Mutations in a minibinder against a Clostridium GNAT family N-acetyltransferase

Target, a Clostridium GNAT family N-acetyltransferase (possibly one domain of the protein): MIINYDSTKNQQILDNILLEELKVKTGRDSREEKIISLASIIDGNYAGGILGEITFETCYIKYLGTKNEYRGRGIGSELIYSLEEELIKLGVKKVYLTTQDYQAKNFYLKMKYEIISEIKNVPFGGTTRYIFIKNLSE

Starting design, an 88-residue minibinder: SSPSIPLMSLGGGDNAPMTMKLRKGQKLDSLNVEDLLLPDKDYNVTIKVYDKDGKKVEEKELKKEETKERVKLKAKEGYRVDIIPKQV

In silico complex, binder last:
Amino acid sequence: MIINYDSTKNQQILDNILLEELKVKTGRDSREEKIISLASIIDGNYAGGILGEITFETCYIKYLGTKNEYRGRGIGSELIYSLEEELIKLGVKKVYLTTQDYQAKNFYLKMKYEIISEIKNVPFGGTTRYIFIKNLSE
Amino acid sequence: SSPSIPLMSLGGGDNAPMTMKLRKGQKLDSLNVEDLLLPDKDYNVTIKVYDKDGKKVEEKELKKEETKERVKLKAKEGYRVDIIPKQV
């Protein structure tokens, strides 16, 4: 029998199930997760930011943005470079993200990220989502 | 235009410390602390400035009312600035 079930309780139960599977199949007792959060400060003001989620040796870039009045100054590039520098110090080996064809595809190509997949009609018809990766080893 | 200074925080939460490390050509004369705080909460803020040798050269304690105005600081190449909020 399939029922509707409380999402918070279900998430907690599923998190525990998947953690036990991680222990059994990999020998790791916990998911090693941390957040790295960088901002660009210009003349003492917040100009833009980048946020990544580190899991073991991999970082997912969750957010990258620049305030409108600070666009066109290379802040996005600077945030990516600063993030990558810090990730290397932390022993992170790979960075990945997804972005839409109308968002930042060309920006990440310019930053030497590689497209490893595309998904058409995501999130809606006529759009394309790209999956990008970069290896941070030498 | 003025060079950008990266502000870094590791971990999460309202009271997470934030750090700037000033590189070649970078300086900081003032800081808009309010930009770095959640708008619907009140914070006391400690700001610590360290020189290139790691010596603390400035420390400021800002009460929540003082976080509404820009803070004067003197930092240049090689300096570190720590911003430590505490929700009141």

The site centred on a target strand running through S37 to I42, the turn at D43 and G44, the following N45 and Y46, and a nearby helix bearing E78 and E86. The binder's first strand lay antiparallel to the target strand, with I5, L7 and S9 forming backbone hydrogen bonds to target I41, A39 and S37, respectively. Binder loop residues L31, N32, D35 and R70 met the target from D43 to Y46. All structures and binding effects described here came from computational modelling, not from measurement. Each trial was made on the current lead, initially the starting design, and compared with it.

In trial 1, L36P+R70E was predicted to weaken binding greatly, and the model could not place the variant reliably. Binder R70 had hydrogen-bonded to target N45 and the backbone of D43, while L36 had only grazed target I41. Glutamate cannot donate those bonds and would bring negative charge near D43, and proline may have distorted its loop. Either could have been responsible.

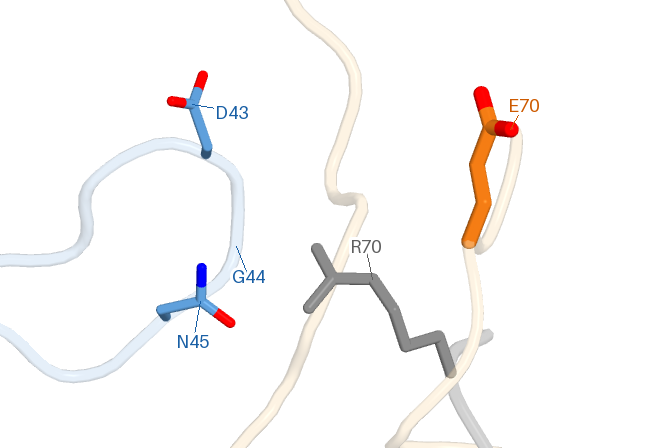
R70E near target D43, G44 and N45, with the variant overlaid on the earlier pose and the old side chain gray, the new one orange and target residues blue. Dashes in these pictures mark polar contacts in a single prediction; some don't hold up in repeat predictions, and the text doesn't count them.

Trial 2 introduced S2R+I5E+L10A, and computed binding went down. The binder shifted position, losing the hydrogen bond from S2 to target D43, the backbone pairing of I5 with target I41 and the packing of L10 on target I36. Binder S4 also lost its hold on target S40, I42 and E78. Glutamate favors a strand less than isoleucine does, which may have loosened the pairing.

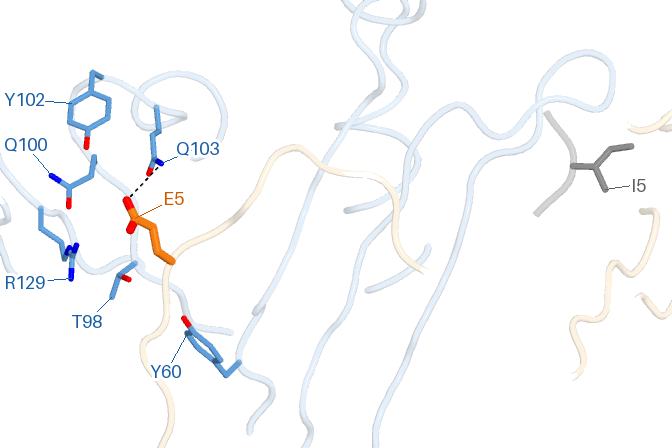
I5E with the old binder overlaid on the new pose, near target Y60, T98, Q100, Y102, Q103 and R129.

With L10K+M20D+L31H in trial 3, the design was far less likely to bind, by the model, and no dependable pose emerged. Binder L10, M20 and L31 had rested against target I36, I41 and G44, respectively. Replacing all these nonpolar side chains with charged or polar ones plausibly harmed the interface, the binder's own fold, or both.

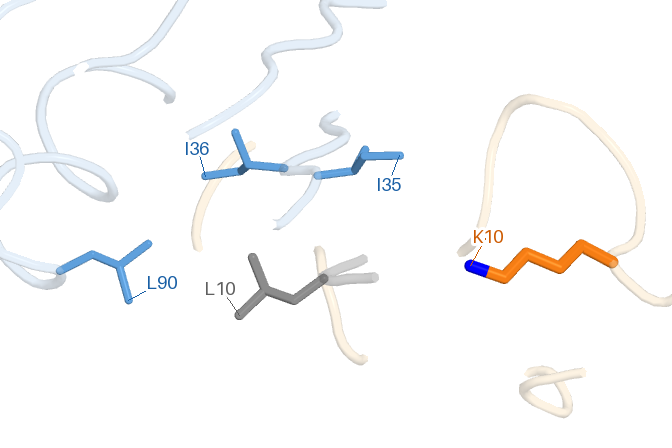
L10K near target I35, I36 and L90, with the variant overlaid on the earlier pose.

In trial 4, P3N+G12S was predicted to strengthen binding and became the current lead. Both positions lay in binder loops: N3 only brushed target I41 and I42, and S12, like the glycine before it, made no lasting contact. Binder R23 gained a hydrogen bond to target S82, while S2, L10 and G11 lost their contacts with target D43, I36 and I35. The contacts did not clearly explain the gain, although both mutations would alter backbone flexibility near the paired strand.

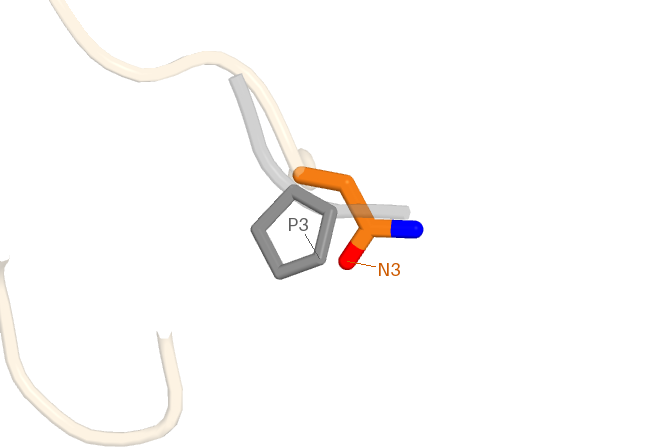
P3N, with no target residue close enough to be drawn.

Computed binding fell with S4L+M8R in trial 5. Binder S4, just before the first strand, had hydrogen-bonded to target S40. Leucine gave up that bond and instead packed against target S40, I42, I75 and E78. On the strand, R8 kept methionine's contact with target L38 and formed a salt bridge with E86. Since that pairing looked chemically favorable, the missing serine hydroxyl was the likelier cost.

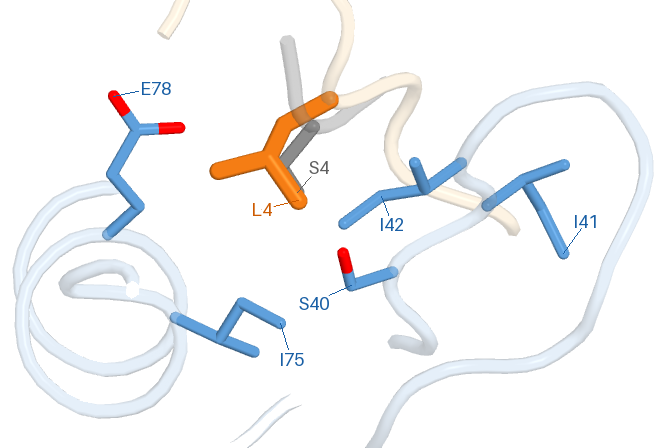
S4L beside target S40, I41, I42, I75 and E78.

Trial 6, S2K+R23Y, was predicted to weaken binding. Binder R23 had reached from a loop to the target helix, hydrogen-bonding to S82 and forming a salt bridge with E85, and the uncharged tyrosine kept neither contact. K2 lost serine's faint contact with target E78. Binder M20 packed on target I41, but this apparently did not compensate.

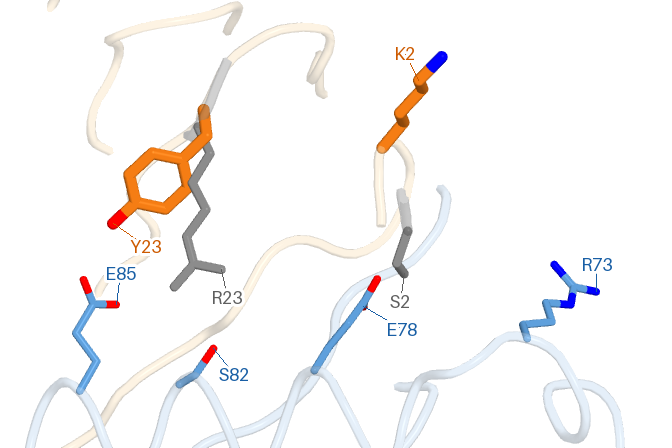
R23Y and S2K with target R73, E78, S82 and E85.

In trial 7, S4L+R70K lowered computed binding sharply. Binder L4 again traded the hydrogen bond to target S40 for packing, here on S40 and E78. K70 still bonded to the backbone of target D43 but no longer to N45. Lysine preserves the charge but lacks arginine's broad array of donors, so the result suggested that specific hydrogen bonds mattered at one or both positions.

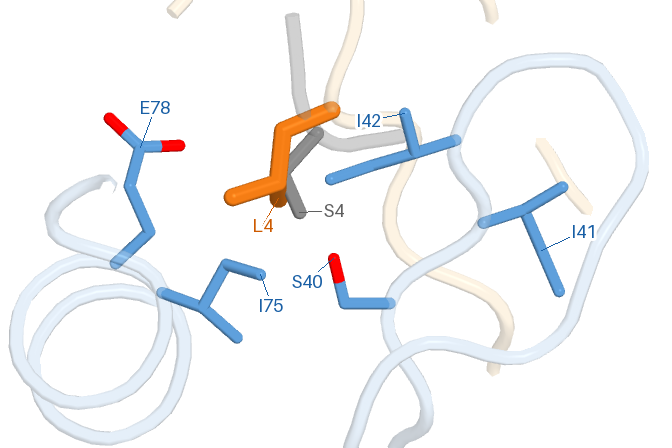
S4L with target S40, I41, I42, I75 and E78.

Trial 8 combined S2A+P6I, and computed binding went up, making this variant the current lead. Binder P6 had scarcely reached target A39 and S82, whereas I6 packed against L38 on the target strand and E78 and S82 on the helix. Isoleucine suits a strand and probably filled this space better. Binder A2 formed a backbone hydrogen bond with target R73 and packed on I75, and the backbones of N3 and S4 bonded to target E78. Binder R23 lost its helix contacts, which were evidently dispensable in this setting.

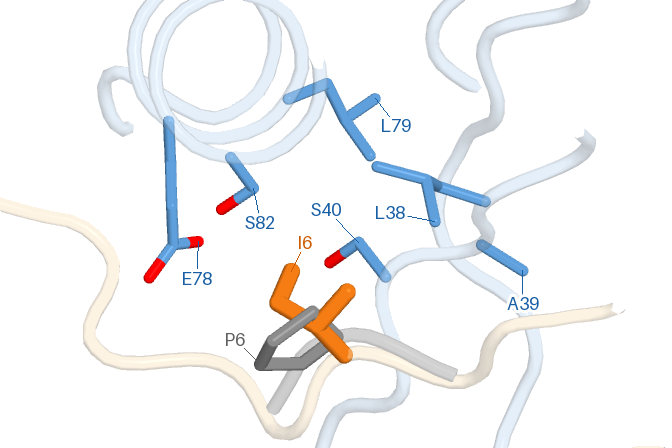
P6I among target L38, A39, S40, E78, L79 and S82.

The N32D+D35Y variant of trial 9 was much less likely to bind, by the model, which found no convincing placement for it. Binder N32 had made a backbone hydrogen bond with target G44, and D35 had packed on target Y46 and bonded to its backbone. A new negative charge near target D43, or a bulky ring crowding Y46, could have unsettled this loop.

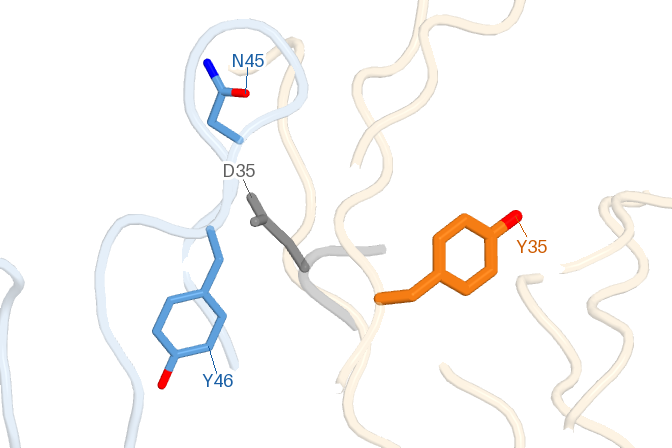
D35Y near target N45 and Y46, with the variant overlaid on the earlier pose.

In trial 10, M8S+N32L was predicted to weaken binding. Binder M8 had packed against target L38 and E86, but the short serine made only glancing contact with S37 and L38. L32 retained the backbone bond to target G44, yet nearby binder D35 lost its hold on target Y46. Reduced packing at position 8 and a disturbed loop were both plausible causes.

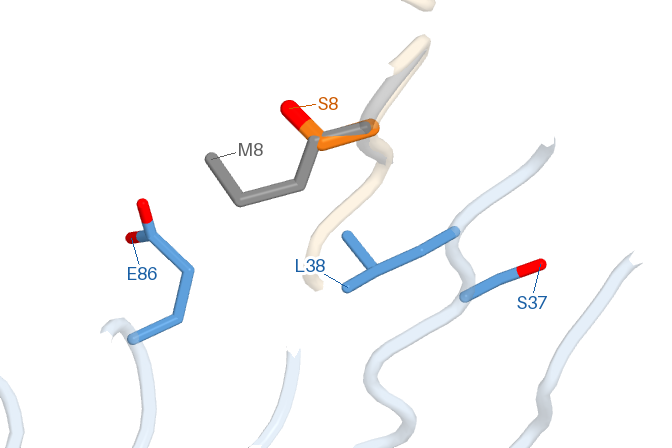
M8S beside target S37, L38 and E86.

Computed binding dropped steeply in trial 11, with L7F+L36M. Binder L7, in the middle of the paired strand, had packed on target A39 and I41. Phenylalanine kept the backbone bond and packing with A39 but lost I41, which binder M36 now contacted instead. The rigid ring may have fitted this surface less well than leucine.

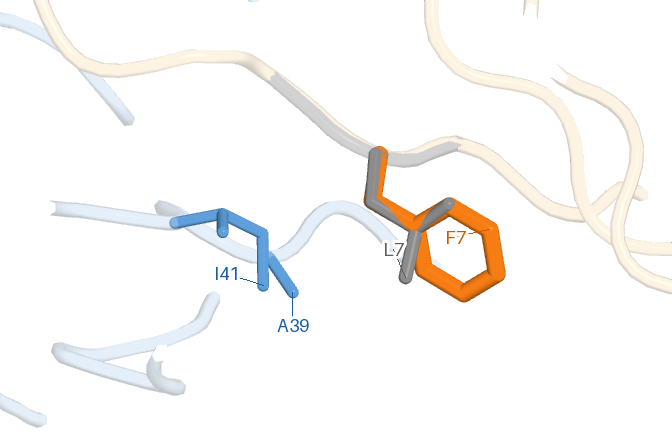
L7F beside target A39 and I41.

Trial 12, I6V+L7F+L10F, was predicted to weaken binding severely. The shorter V6 lost isoleucine's packing on target L38, E78 and S82, and F7 lost the backbone bond to target A39 along with its close packing. In the lead, binder L10 had been touching target I36 and L90, and F10 kept only I36. Binder N3 also lost its bond to target E78. Together, the mutations appeared to unseat the middle of the strand.

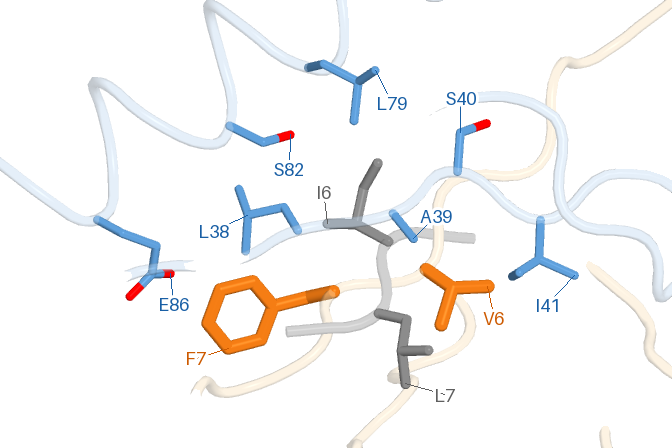
I6V and L7F with target L38, A39, S40, I41, L79, S82 and E86.

With S4T+I5H in trial 13, computed binding declined. Binder T4 packed on target I42 and E78 but, despite its hydroxyl, lost serine's hydrogen bonds to S40 and E78. H5 preserved the backbone pairing with target I41. Binder A2 no longer packed on target I75, and N3 lost its bond to E78. Threonine's extra methyl group may have displaced this segment, though a contribution from histidine could not be excluded.

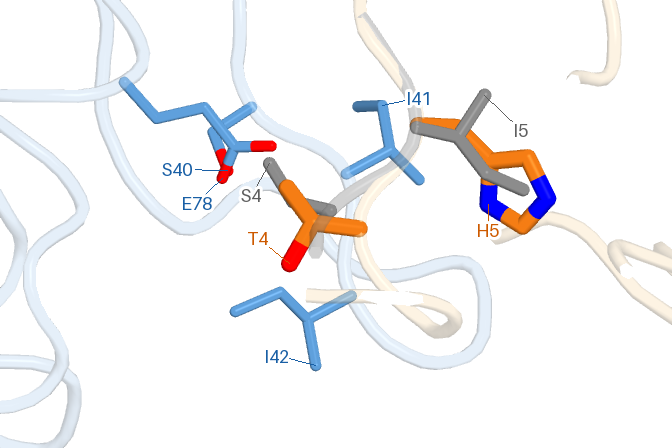
S4T and I5H with target S40, I41, I42 and E78.

In trial 14, A2P+M8R left predicted binding essentially unchanged, and the current lead was retained. Binder P2 lost alanine's contacts with target R73 and I75, and N3 and L10 also lost their target contacts. Meanwhile, R8 packed on target L38 and formed a salt bridge with E86, and binder L36 gained packing on target Y46. The gains and losses may have cancelled.

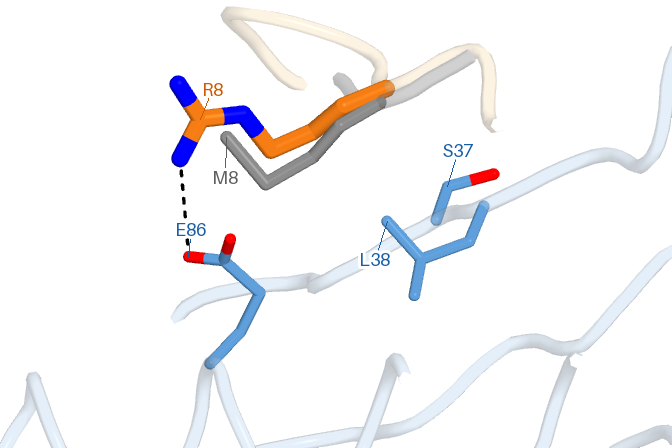
M8R beside target S37, L38 and E86.

By the model, L7F+L22I in trial 15 made the design far less likely to bind. Binder F7 kept its backbone bond to target A39 and packed on I41, but no longer on A39. Binder I6 gained contact with target S40. Position 22, on the binder's second strand, had no sustained target contact before or after, so suspicion fell on phenylalanine, although an effect on the fold remained possible.

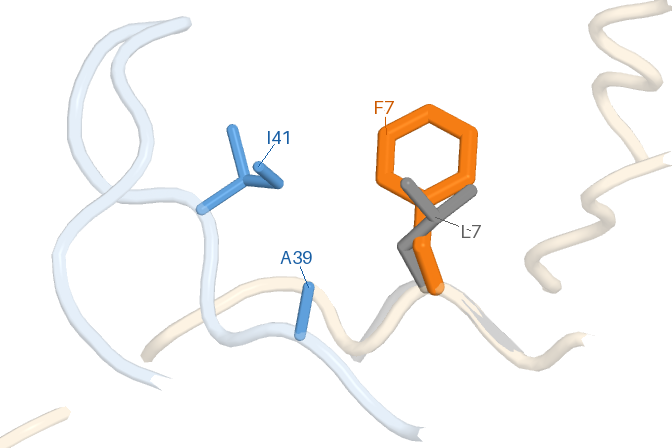
L7F with target A39 and I41.

Trial 16, L7F+S30N, also produced a large fall in computed binding. Binder F7 again packed on target I41 at the expense of A39, while N30, like serine, only skimmed target D43 and G44. Binder I6 and M8 gained packing on target S40 and I36, but R70 lost its bond to the D43 backbone. Similar outcomes with different partner mutations implicated L7F, although it was never tested alone.

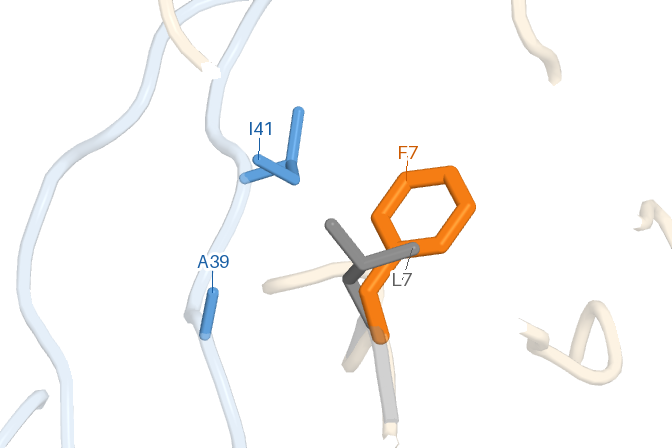
L7F next to target A39 and I41.

In trial 17, L7V+R70A was predicted to weaken binding. Binder V7 retained the backbone bond to target A39, but its side chain packed only on I41. A70 was too short to reach target D43 or N45, and binder L31 lost contact with target G44, while I6 gained packing on target S40. Like phenylalanine, valine failed to cover both A39 and I41, but its effect could not be separated from the loss of arginine.

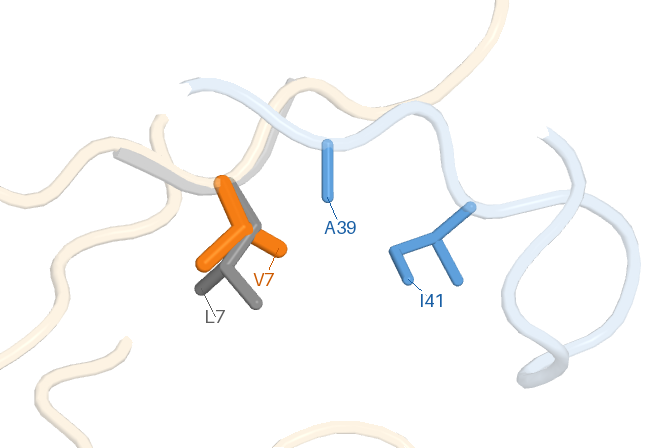
L7V beside target A39 and I41.

Computed binding rose with M8K+D35Q+E61K in trial 18, and this variant became the current lead. Binder K8 packed on target L38 and formed a salt bridge with E86, suiting a spot that is partly nonpolar and partly acidic. The longer, neutral Q35 kept aspartate's contacts with target Y46 and added packing on N45. K61, on the binder's fourth strand, made no lasting target contact. Binder A2 gained a backbone bond to target E78, while L10 and G11 lost their contacts. No mutation could be credited individually, though all made the binder more positive opposite an acidic site.

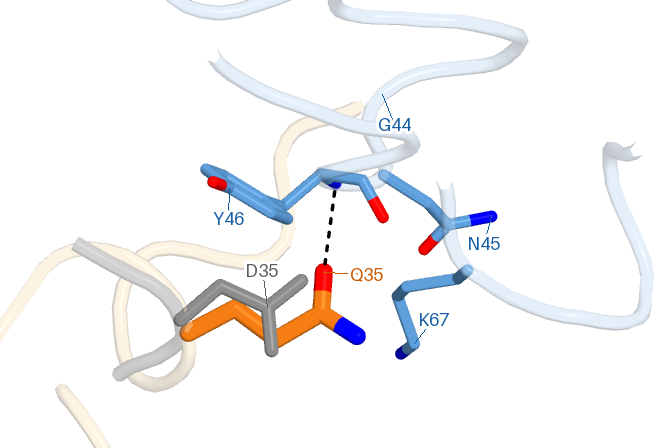
D35Q with target G44, N45, Y46 and K67.

In trial 19, I5Y+R23L was predicted to weaken binding substantially. Binder Y5 kept the backbone bond with target I41 and added packing on it, but A2 lost its contacts with target R73 and I75. Neither arginine nor leucine at position 23 steadily touched the target. The tyrosine ring may have displaced the binder's N-terminus, though the contacts only partly explained so large a change.

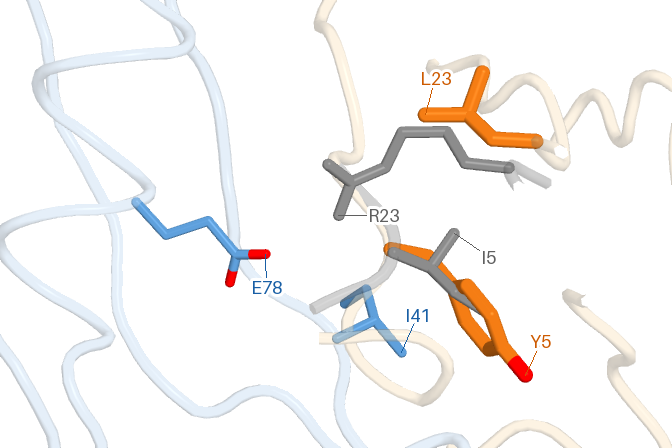
I5Y and R23L with target I41 and E78.

The best design overall was that of trial 18, carrying S2A+P3N+P6I+M8K+G12S+D35Q+E61K. It was predicted to bind far more strongly than the starting design, with a confidently modelled interface.

Final design: SANSIILKSLGSGDNAPMTMKLRKGQKLDSLNVEQLLLPDKDYNVTIKVYDKDGKKVEEKKLKKEETKERVKLKAKEGYRVDIIPKQV

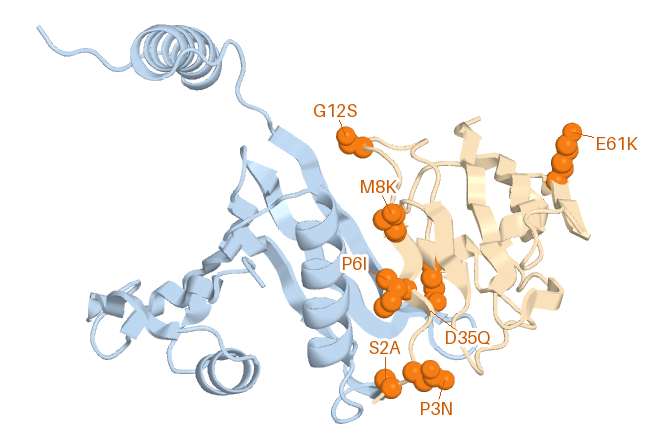
The whole final complex, with the target pale blue, the binder pale orange and side chains that differ from the start shown as orange spheres.

Because mutations always came in groups, the preferences at individual positions remained inferences. The predictions favored a binder strand paired through positions 5, 7 and 9 with target I41, A39 and S37. Along it, they favored isoleucine at 5, isoleucine at 6 against target L38 and S82, leucine at 7 covering A39 and I41, and a long, positive side chain at 8 that lay on L38 and reached E86. Ahead of the strand, they favored alanine at 2 near target R73 and I75, and serine at 4 hydrogen-bonding to S40 and E78.

Around the target's turn, the predictions favored binder L31 and N32 against G44, glutamine at 35 against N45 and Y46, and arginine at 70 bonding to both N45 and the D43 backbone. Target contacts from binder positions 10, 11 and 23 appeared dispensable. The changes to avoid, judging from variants with lower computed binding, were aromatic rings at binder positions 5, 7 and 35, larger residues at 4, shorter ones at 6, 7 or 8, replacement of R70, and added negative charge facing the site.